The target is HisJ, the periplasmic histidine-binding protein of a bacterial histidine ABC transporter. The site lies mainly on helices and loops near its C-terminus, where acidic side chains mingle with lysines and nonpolar patches.

Target sequence: MKIIKSIIAAAVLSAAAMSTAQAELRLGLDSAPYEPFYARTAGGEWKGFEIEVGEALCKAMNEECVWVPIAWDGIIPALTSNKIDAIVASMSITEERMKTIDFSNKYYNTPAALIAPKASEIKSLDDLKGKTVGVQVSTTHANFAEAKIPGATVKTYQDFNEHNQDLFAGRVDAIVADSLALEPFLKSKEGEGMEVKLTLKDEAIFGLGVGAGVRKADTELKDKFNKAIAQILEDGTYDEIAKKYFAFDIYGGAN

The binder is a nanobody, and its starting sequence is: QVQLVESGGGLVQAGGSLRLSCAASRRTFRIIWMAWFRQAPGKEREFVAKIYSKTGKPTYGDSVKGRFTISRDKGKNTVYLQMDSLKPEDTAVYYCAALVLYDSSSPFDLYEYWGQGTQVTVSS

Predicted structure:
């Protein structure tokens, strides 16, 4: 009887220790740099607006979070196959994506733009006929270029920076991407000869703003994100983060 | 449903002042913030100022900081934008906006509401 009581007490303590272990919440993001939203520092730490918001949300949820870099084209499959728990990666909430996953409330907007060389004669989408347009694979921008720029050749890239390099090299005539993510390139030496030609709007294709992607069955996590988003918006934490990166209100959007 | 009504727009000389007001029609929901945005012809909509309902803390866009002041009527659904040292570049339609939280059901739902806008014209 004493040996059995000791075995039961050890099993209970082991179960209690295991039950108090903190499960990490795995946040997927694009493995390629996506400034000002997320990138690694030279020291290997994550930085950027998306990182600071994501960590503020995790703090509000009382979750221990880890960042999991994944190639963009595989990020939704990684969520649905349970390799990550959420996508916190500048992912627009769209009806098409909601066929497969669910989203939190939006927590910012990022508009779309077409950029090209300053010397180019692009004043409308019709001027892209016979041109090559670079986009990142599996993005709303790729969908827009395919659906709305007939007569253009659409060239897809695995990561965001590859199409910027090809625009600089003259291998594509234009790029469609998030306007805010293009700003560091446009301000760089390589982007000096480039400019925004068009601001692009299409709610059906570009979506309703950025949200955290979750599995459809994970309604508890969705609710935790929504409560955390409301909390950081209400207590001013969101604005303290946002003003480090933007001179404007990224939540209400520029359009 | 929340309705926002702006007033106080008009024509003013450069260097002058205007005061805008925005009244929300209902307070049965929790307002997180009220804000002013503006849009000049041919330009994108620009953030002007925001005030948090819970803390009363204001924030400002860089182009208006030091010249504009957002405030609210305590206990009421009205916010004000005091615009001083006006420049021709301040000419725009000024929109009131509110972020509203519905927390009576799960999940928490957030909605943005927008007013019809009020014209401000600053002549040189």
């Amino acid at each position: 009887m004493k040996i059995i009581k000791s075995i039961i007490a050890a099993a209970v303590l082991s179960a209690a220790a295991m039950s108090t272990a903190q499960a990490e919440l795995r946040l997927g993001l694009d493995s390629a740099p996506y400034e000002p939203f997320y990138a690694r520092t030279a020291g290997g730490e994550w930085k950027g607006f998306e990182i600071e918001v994501g960590e503020a949300l995790c703090k509000a949820m009382n979750e221990e979070c880890v960042w999991v870099p994944i190639a963009w084209d595989g990020i939704i499959p990684a969520l649905t196959s349970n390799k990550i728990d959420a996508i916190v990666a500048s992912m627009s909430i769209t009806e098409e994506r909601m066929k497969t996953i669910d989203f939190s409330n939006k927590y910012y907007n990022t508009p779309a733009a077409l950029i090209a060389p300053k010397a180019s004669e692009i004043k409308s989408l019709d001027d892209l006929k016979g041109k090559t347009v670079g986009v990142q694979v599996s993005t709303t921008h790729a969908n827009f270029a395919e659906a709305k720029i007939p007569g253009a050749t659409v060239k897809t890239y695995q990561d965001f920076n590859e199409h910027n390099q090809d625009l600089f090299a003259g291998r594509v005539d234009a790029i469609v991407a998030d306007s805010l993510a293009l700003e560091p390139f446009l301000k760089s030496k390589e982007g000096e000869g480039m400019e925004v030609k068009l601001t692009l709007k299409d709610e059906a294709i570009f979506g309703l703003g950025v949200g955290a992607g979750v599995r459809k069955a994970d309604t508890e996590l969705k609710d935790k994100f929504n409560k955390a988003i409301a909390q950081i918006l209400e207590d001013g934490t969101y604005d303290e983060i946002a003003k480090k990166y933007f001179a404007f209100d990224i939540y209400g959007g520029a359009n | 449903q929340v309705q926002l009504v702006e007033s106080g727009g008009g024509l003013v000389q450069a260097g002058g002042s205007l005061r805008l007001s925005c009244a929300a029609s209902r307070r049965t929901f929790r307002i997180i913030w009220m804000a002013w945005f503006r849009q000049a012809p041919g330009k994108e909509r620009e953030f002007v100022a925001k005030i948090y309902s819970k803390t009363g803390k204001p924030t400002y866009g860089d182009s208006v900081k030091g010249r504009f002041t957002i405030s609210r009527d305590k206990g009421k659904n009205t916010v004000y934008l005091q615009m001083d040292s006006l420049k021709p570049e301040d000419t725009a339609v000024y929109y009131c906006a509110a972020l509203v939280l519905y927390d009576s059901s799960s999940p928490f739902d957030l909605y943005e509401y927008w007013g019809q806008g009020t014209q401000v014209t600053v002549s040189s």

Residues are numbered sequentially along each chain, without an antibody numbering scheme. All structures and effects on binding described here come from a predictive model, with no laboratory measurement behind them. Each candidate is built on the best design so far, called the template, and compared with it.

The first candidate combines R30K in CDR1 with P107K in CDR3, and it ranks far lower. In the template, Arg30 forms a salt bridge with the target's Glu234, and Pro107 rests against its Asp223. The candidate has no reliably predicted pose. Lysine keeps arginine's charge with different geometry, while replacing proline frees the backbone; either change could be responsible.

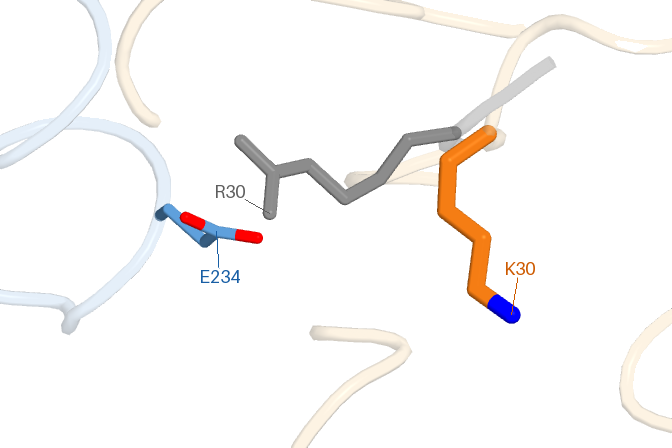
R30K near the target's Glu234, overlaid on the template's pose, with the old side chain gray, the new one orange and target residues blue. In every panel, a dashed line is a polar contact in that particular model; the text counts only contacts that most of the models share.

K50I, in CDR2, is predicted to impair binding severely. The binder's Lys50 forms salt bridges with the target's Asp239 and Asp249, and with isoleucine the model cannot place the nanobody confidently. A nonpolar side chain would leave these carboxylates without their positive partner.

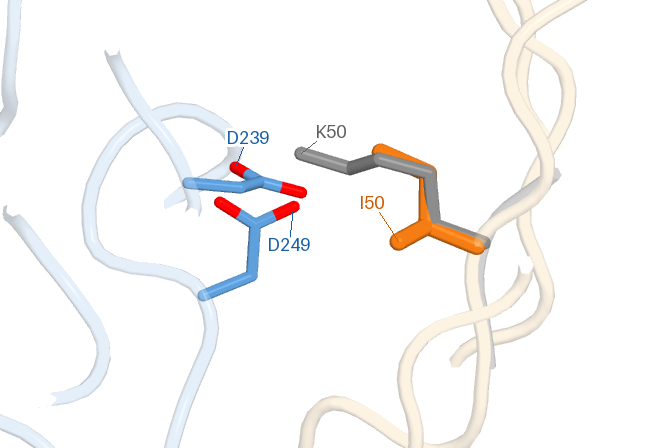
K50I with the target's Asp239 and Asp249, overlaid on the template's pose.

The next candidate, K50S, is far inferior by the score. Again no dependable pose emerges. Serine is polar but short and neutral, so a hydroxyl apparently cannot stand in for lysine between the aspartates.

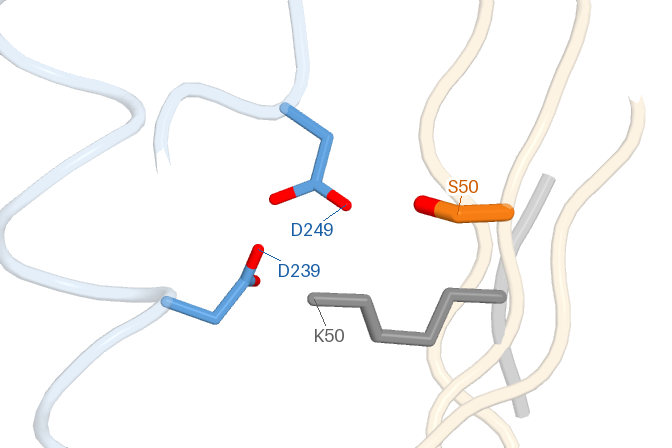
K50S beside the target's Asp239 and Asp249.

Pairing K57R in CDR2 with E112Y in CDR3 leaves the ranking about the same, and the template stays. Lys57 has a salt bridge to the target's Glu240, while Arg57 reaches Asp239 as well. Glu112 pairs with the target's Lys106 and packs against Tyr251. Tyr112 gives up that charge pair, keeps Tyr251, hydrogen-bonds to Asp249 and lies against Gly252 and Gly253. Elsewhere, the binder's Tyr52 loses its hydrogen bond to Asp239, and its Phe37 and Leu110 lose packing contacts. Gains and losses may simply cancel.

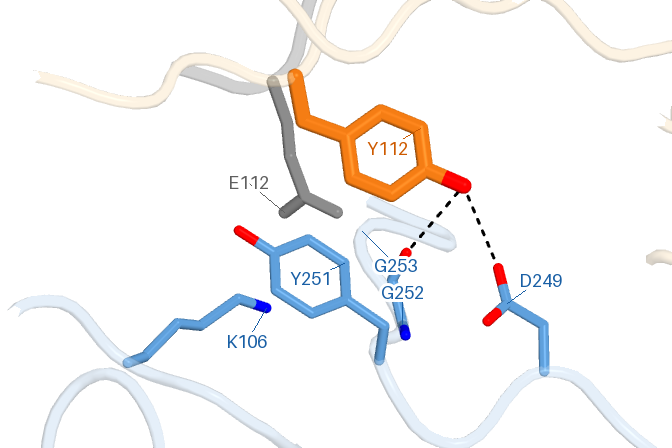
E112Y among the target's Lys106, Asp249, Tyr251, Gly252 and Gly253.

With R30T, the design ranks much lower. The model finds no convincing pose, plausibly because threonine has neither the reach nor the charge for Arg30's salt bridge to the target's Glu234.

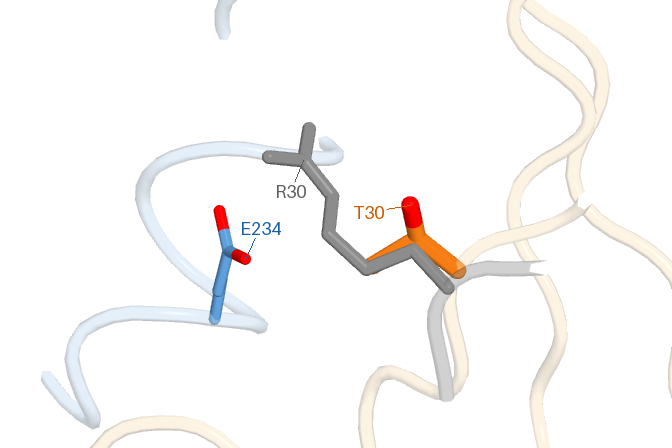
R30T near the target's Glu234.

R30F together with the CDR3 substitution L101F is predicted to diminish binding. Phe30 makes no consistent contact with the target, so the Glu234 salt bridge is gone. Leu101 packs against the target's Ala230, whereas Phe101 only grazes Glu234. The binder's Ile32 picks up Ala230, but its Glu112 loses Tyr251. The missing charge pair and the extra bulk are both plausible costs, and this candidate cannot separate them.

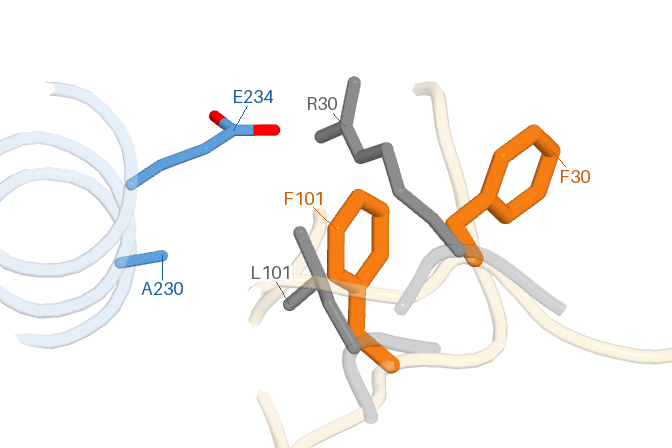
L101F and R30F with the target's Ala230 and Glu234.

E112H is predicted to impair binding sharply. Histidine, largely uncharged, cannot reproduce Glu112's salt bridge to the target's Lys106, and the pose becomes uncertain. Yet the Tyr112 candidate holds its rank without that bridge, so charge alone does not explain the size of the drop.

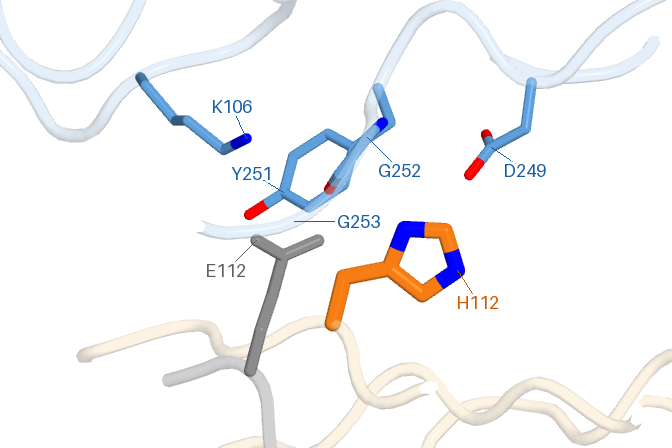
E112H among the target's Lys106, Asp249, Tyr251, Gly252 and Gly253.

The K50Q candidate ranks far below the template. Glutamine is fairly long and donates hydrogen bonds, but it yields no trustworthy pose. Isoleucine, serine and glutamine all lack a positive charge, which suggests that this is what the target's Asp239 and Asp249 require.

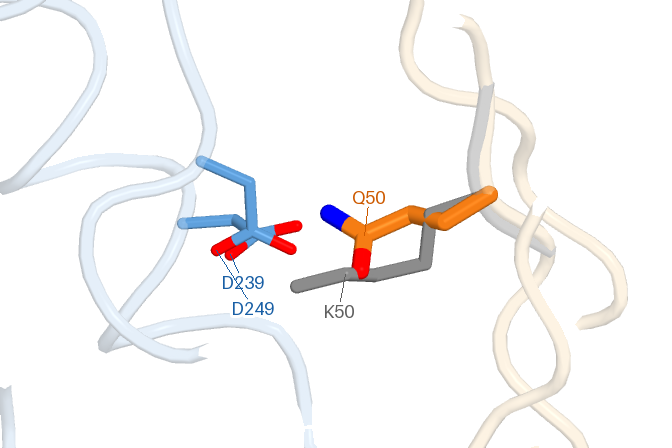
K50Q with the target's Asp239 and Asp249, overlaid on the template's pose.

D109Y and E112N, both in CDR3, give a candidate that is inferior by the score. Position 109 only brushes the target's Asn105, whether as aspartate or tyrosine. Asn112 trades Lys106 and Tyr251 for packing against Gly253 and Ala254, and the binder's Phe37 loses Gly252. The contact changes point toward position 112, though neither substitution is isolated.

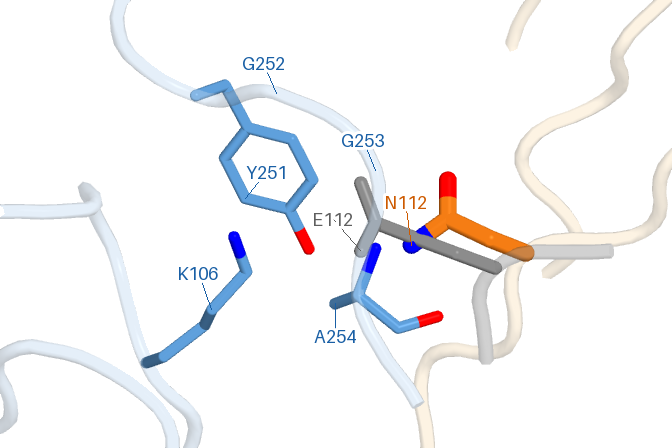
E112N with the target's Lys106, Tyr251, Gly252, Gly253 and Ala254.

K57R alone is predicted to improve binding, and this candidate becomes the template. The pose shifts, and Arg57 exchanges lysine's bridge to the target's Glu240 for one to Asp239, also packing against Asp239 and Lys243. The binder's Lys50 loses its bridge to Asp239, Tyr52 its hydrogen bond there, and Phe37 its contact with Gly252. In return, Arg30, Lys50 and Lys54 gain packing against the target's Glu234, Asp249 and Asp235, respectively. Arginine's broad guanidinium group may offer more ways to engage this acidic surface. The result also hints that E112Y offsets a benefit in the earlier pairing.

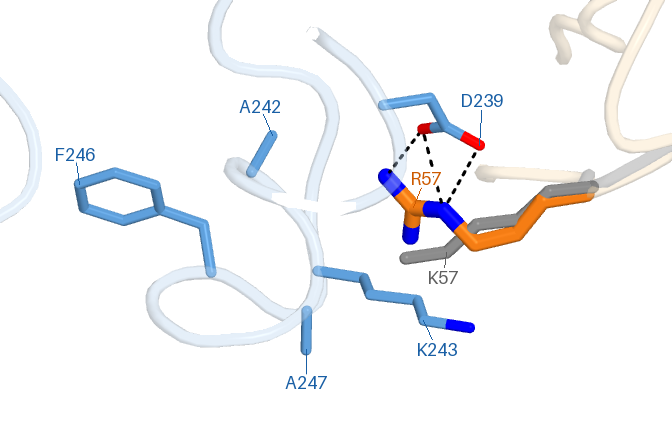
K57R with the target's Asp239, Ala242, Lys243, Phe246 and Ala247, the old binder overlaid on the new pose.

Y52D, in CDR2, is far inferior by the score. The template's Tyr52 packs against the target's Asp239, and the candidate cannot be positioned with confidence. A carboxylate placed beside another is likely to be repelled.

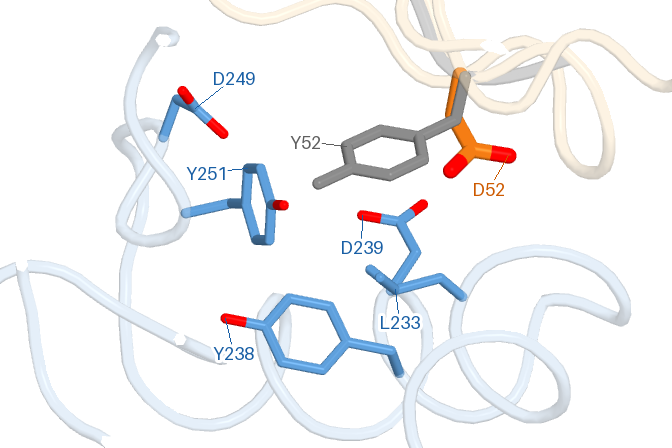
Y52D with the target's Leu233, Tyr238, Asp239, Asp249 and Tyr251, overlaid on the template's pose.

W33Y in CDR1 with Y52L in CDR2 ranks higher, and both substitutions are carried forward. Tyr33 packs against the target's Tyr251, as tryptophan does. Leu52 only skims Leu233, Glu234, Gly236 and Asp239. As the pose shifts again, the binder's Lys50 regains its bridge to Asp239 while losing packing on Asp249, Phe37 returns to Gly252, and Lys54 moves from Asp235 and Gly236 to Glu234. Smaller side chains may let the surfaces settle together, though credit cannot be divided. Position 52 evidently can do without a ring, which supports charge as the trouble with aspartate.

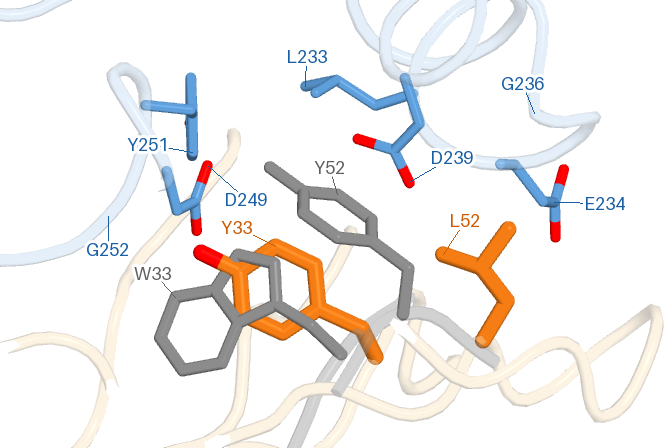
Y52L and W33Y with the target's Leu233, Glu234, Gly236, Asp239, Asp249, Tyr251 and Gly252.

The CDR3 pair F108S and D109Y is predicted to boost binding, making this candidate the template. Phe108 packs against the target's Asn226 and Lys227, with a backbone hydrogen bond to Asn105. Ser108 keeps Lys227, makes backbone hydrogen bonds to Asp223 and Asn226, and bonds to Asp223 through its side chain too. The binder's Leu110 takes over the backbone bond to Asn105, and Pro107 gains Lys222. Tyr109 only brushes Asn105 and Asn226. A small polar residue seems well suited to this polar helix face, although D109Y may contribute.

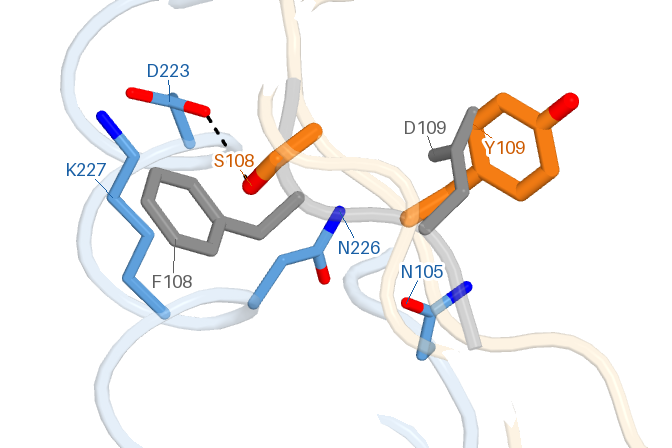
F108S and D109Y with the target's Asn105, Asp223, Asn226 and Lys227.

L99A, in CDR3, is predicted to diminish binding greatly and is not kept. Leu99 packs against the target's Tyr251, and with alanine no reliable pose remains. A methyl group probably leaves a gap beside the ring.

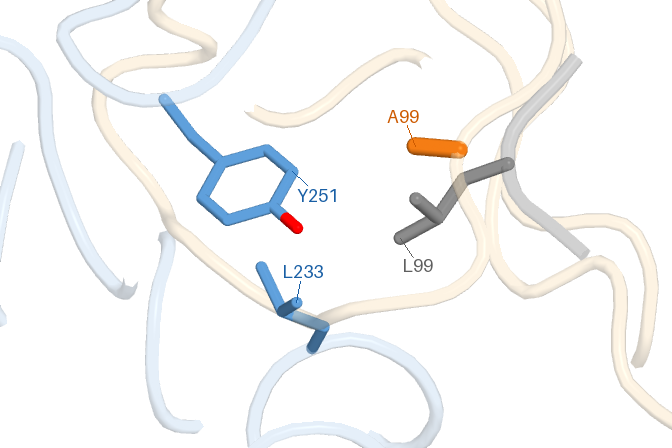
L99A with the target's Leu233 and Tyr251, overlaid on the template's pose.

The best design overall carries W33Y, Y52L, K57R, F108S and D109Y. It ranks far higher than the start, and its interface is predicted with confidence.

Final sequence: QVQLVESGGGLVQAGGSLRLSCAASRRTFRIIYMAWFRQAPGKEREFVAKILSKTGRPTYGDSVKGRFTISRDKGKNTVYLQMDSLKPEDTAVYYCAALVLYDSSSPSYLYEYWGQGTQVTVSS

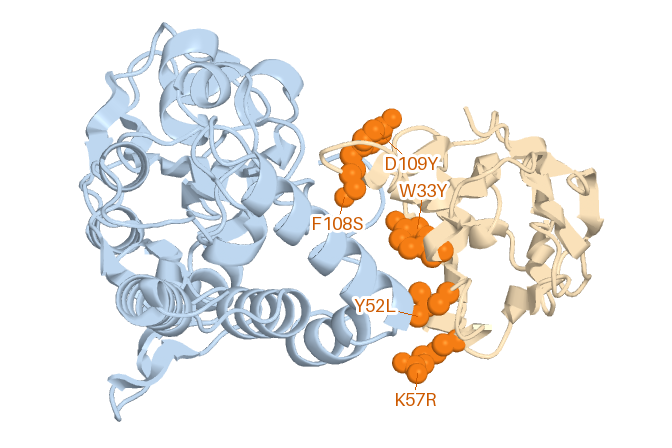
The final complex, with the target pale blue, the binder pale orange and side chains that differ from the start as orange spheres.

Against this target, the predictions favor positive side chains facing the acidic residues: the binder's Arg30 at Glu234, Lys50 between Asp239 and Asp249, and Arg57, which pairs with Glu240 in the final model. They also favor nonpolar packing, with the binder's Leu99 and Tyr33 against the target's Tyr251, and its Leu101 against Ala230. Ser108, hydrogen-bonding to the target's Asp223 and Asn226, and a neutral Leu52 both feature in favored pairs of substitutions. Glutamate remains the preferred choice at binder position 112, where it finally contacts the target's Gly252 and Gly253 instead of Lys106. The predictions argue against removing the positive charge at binder positions 30 or 50, placing an acid at 52, shrinking 99 to alanine, or putting histidine at 112.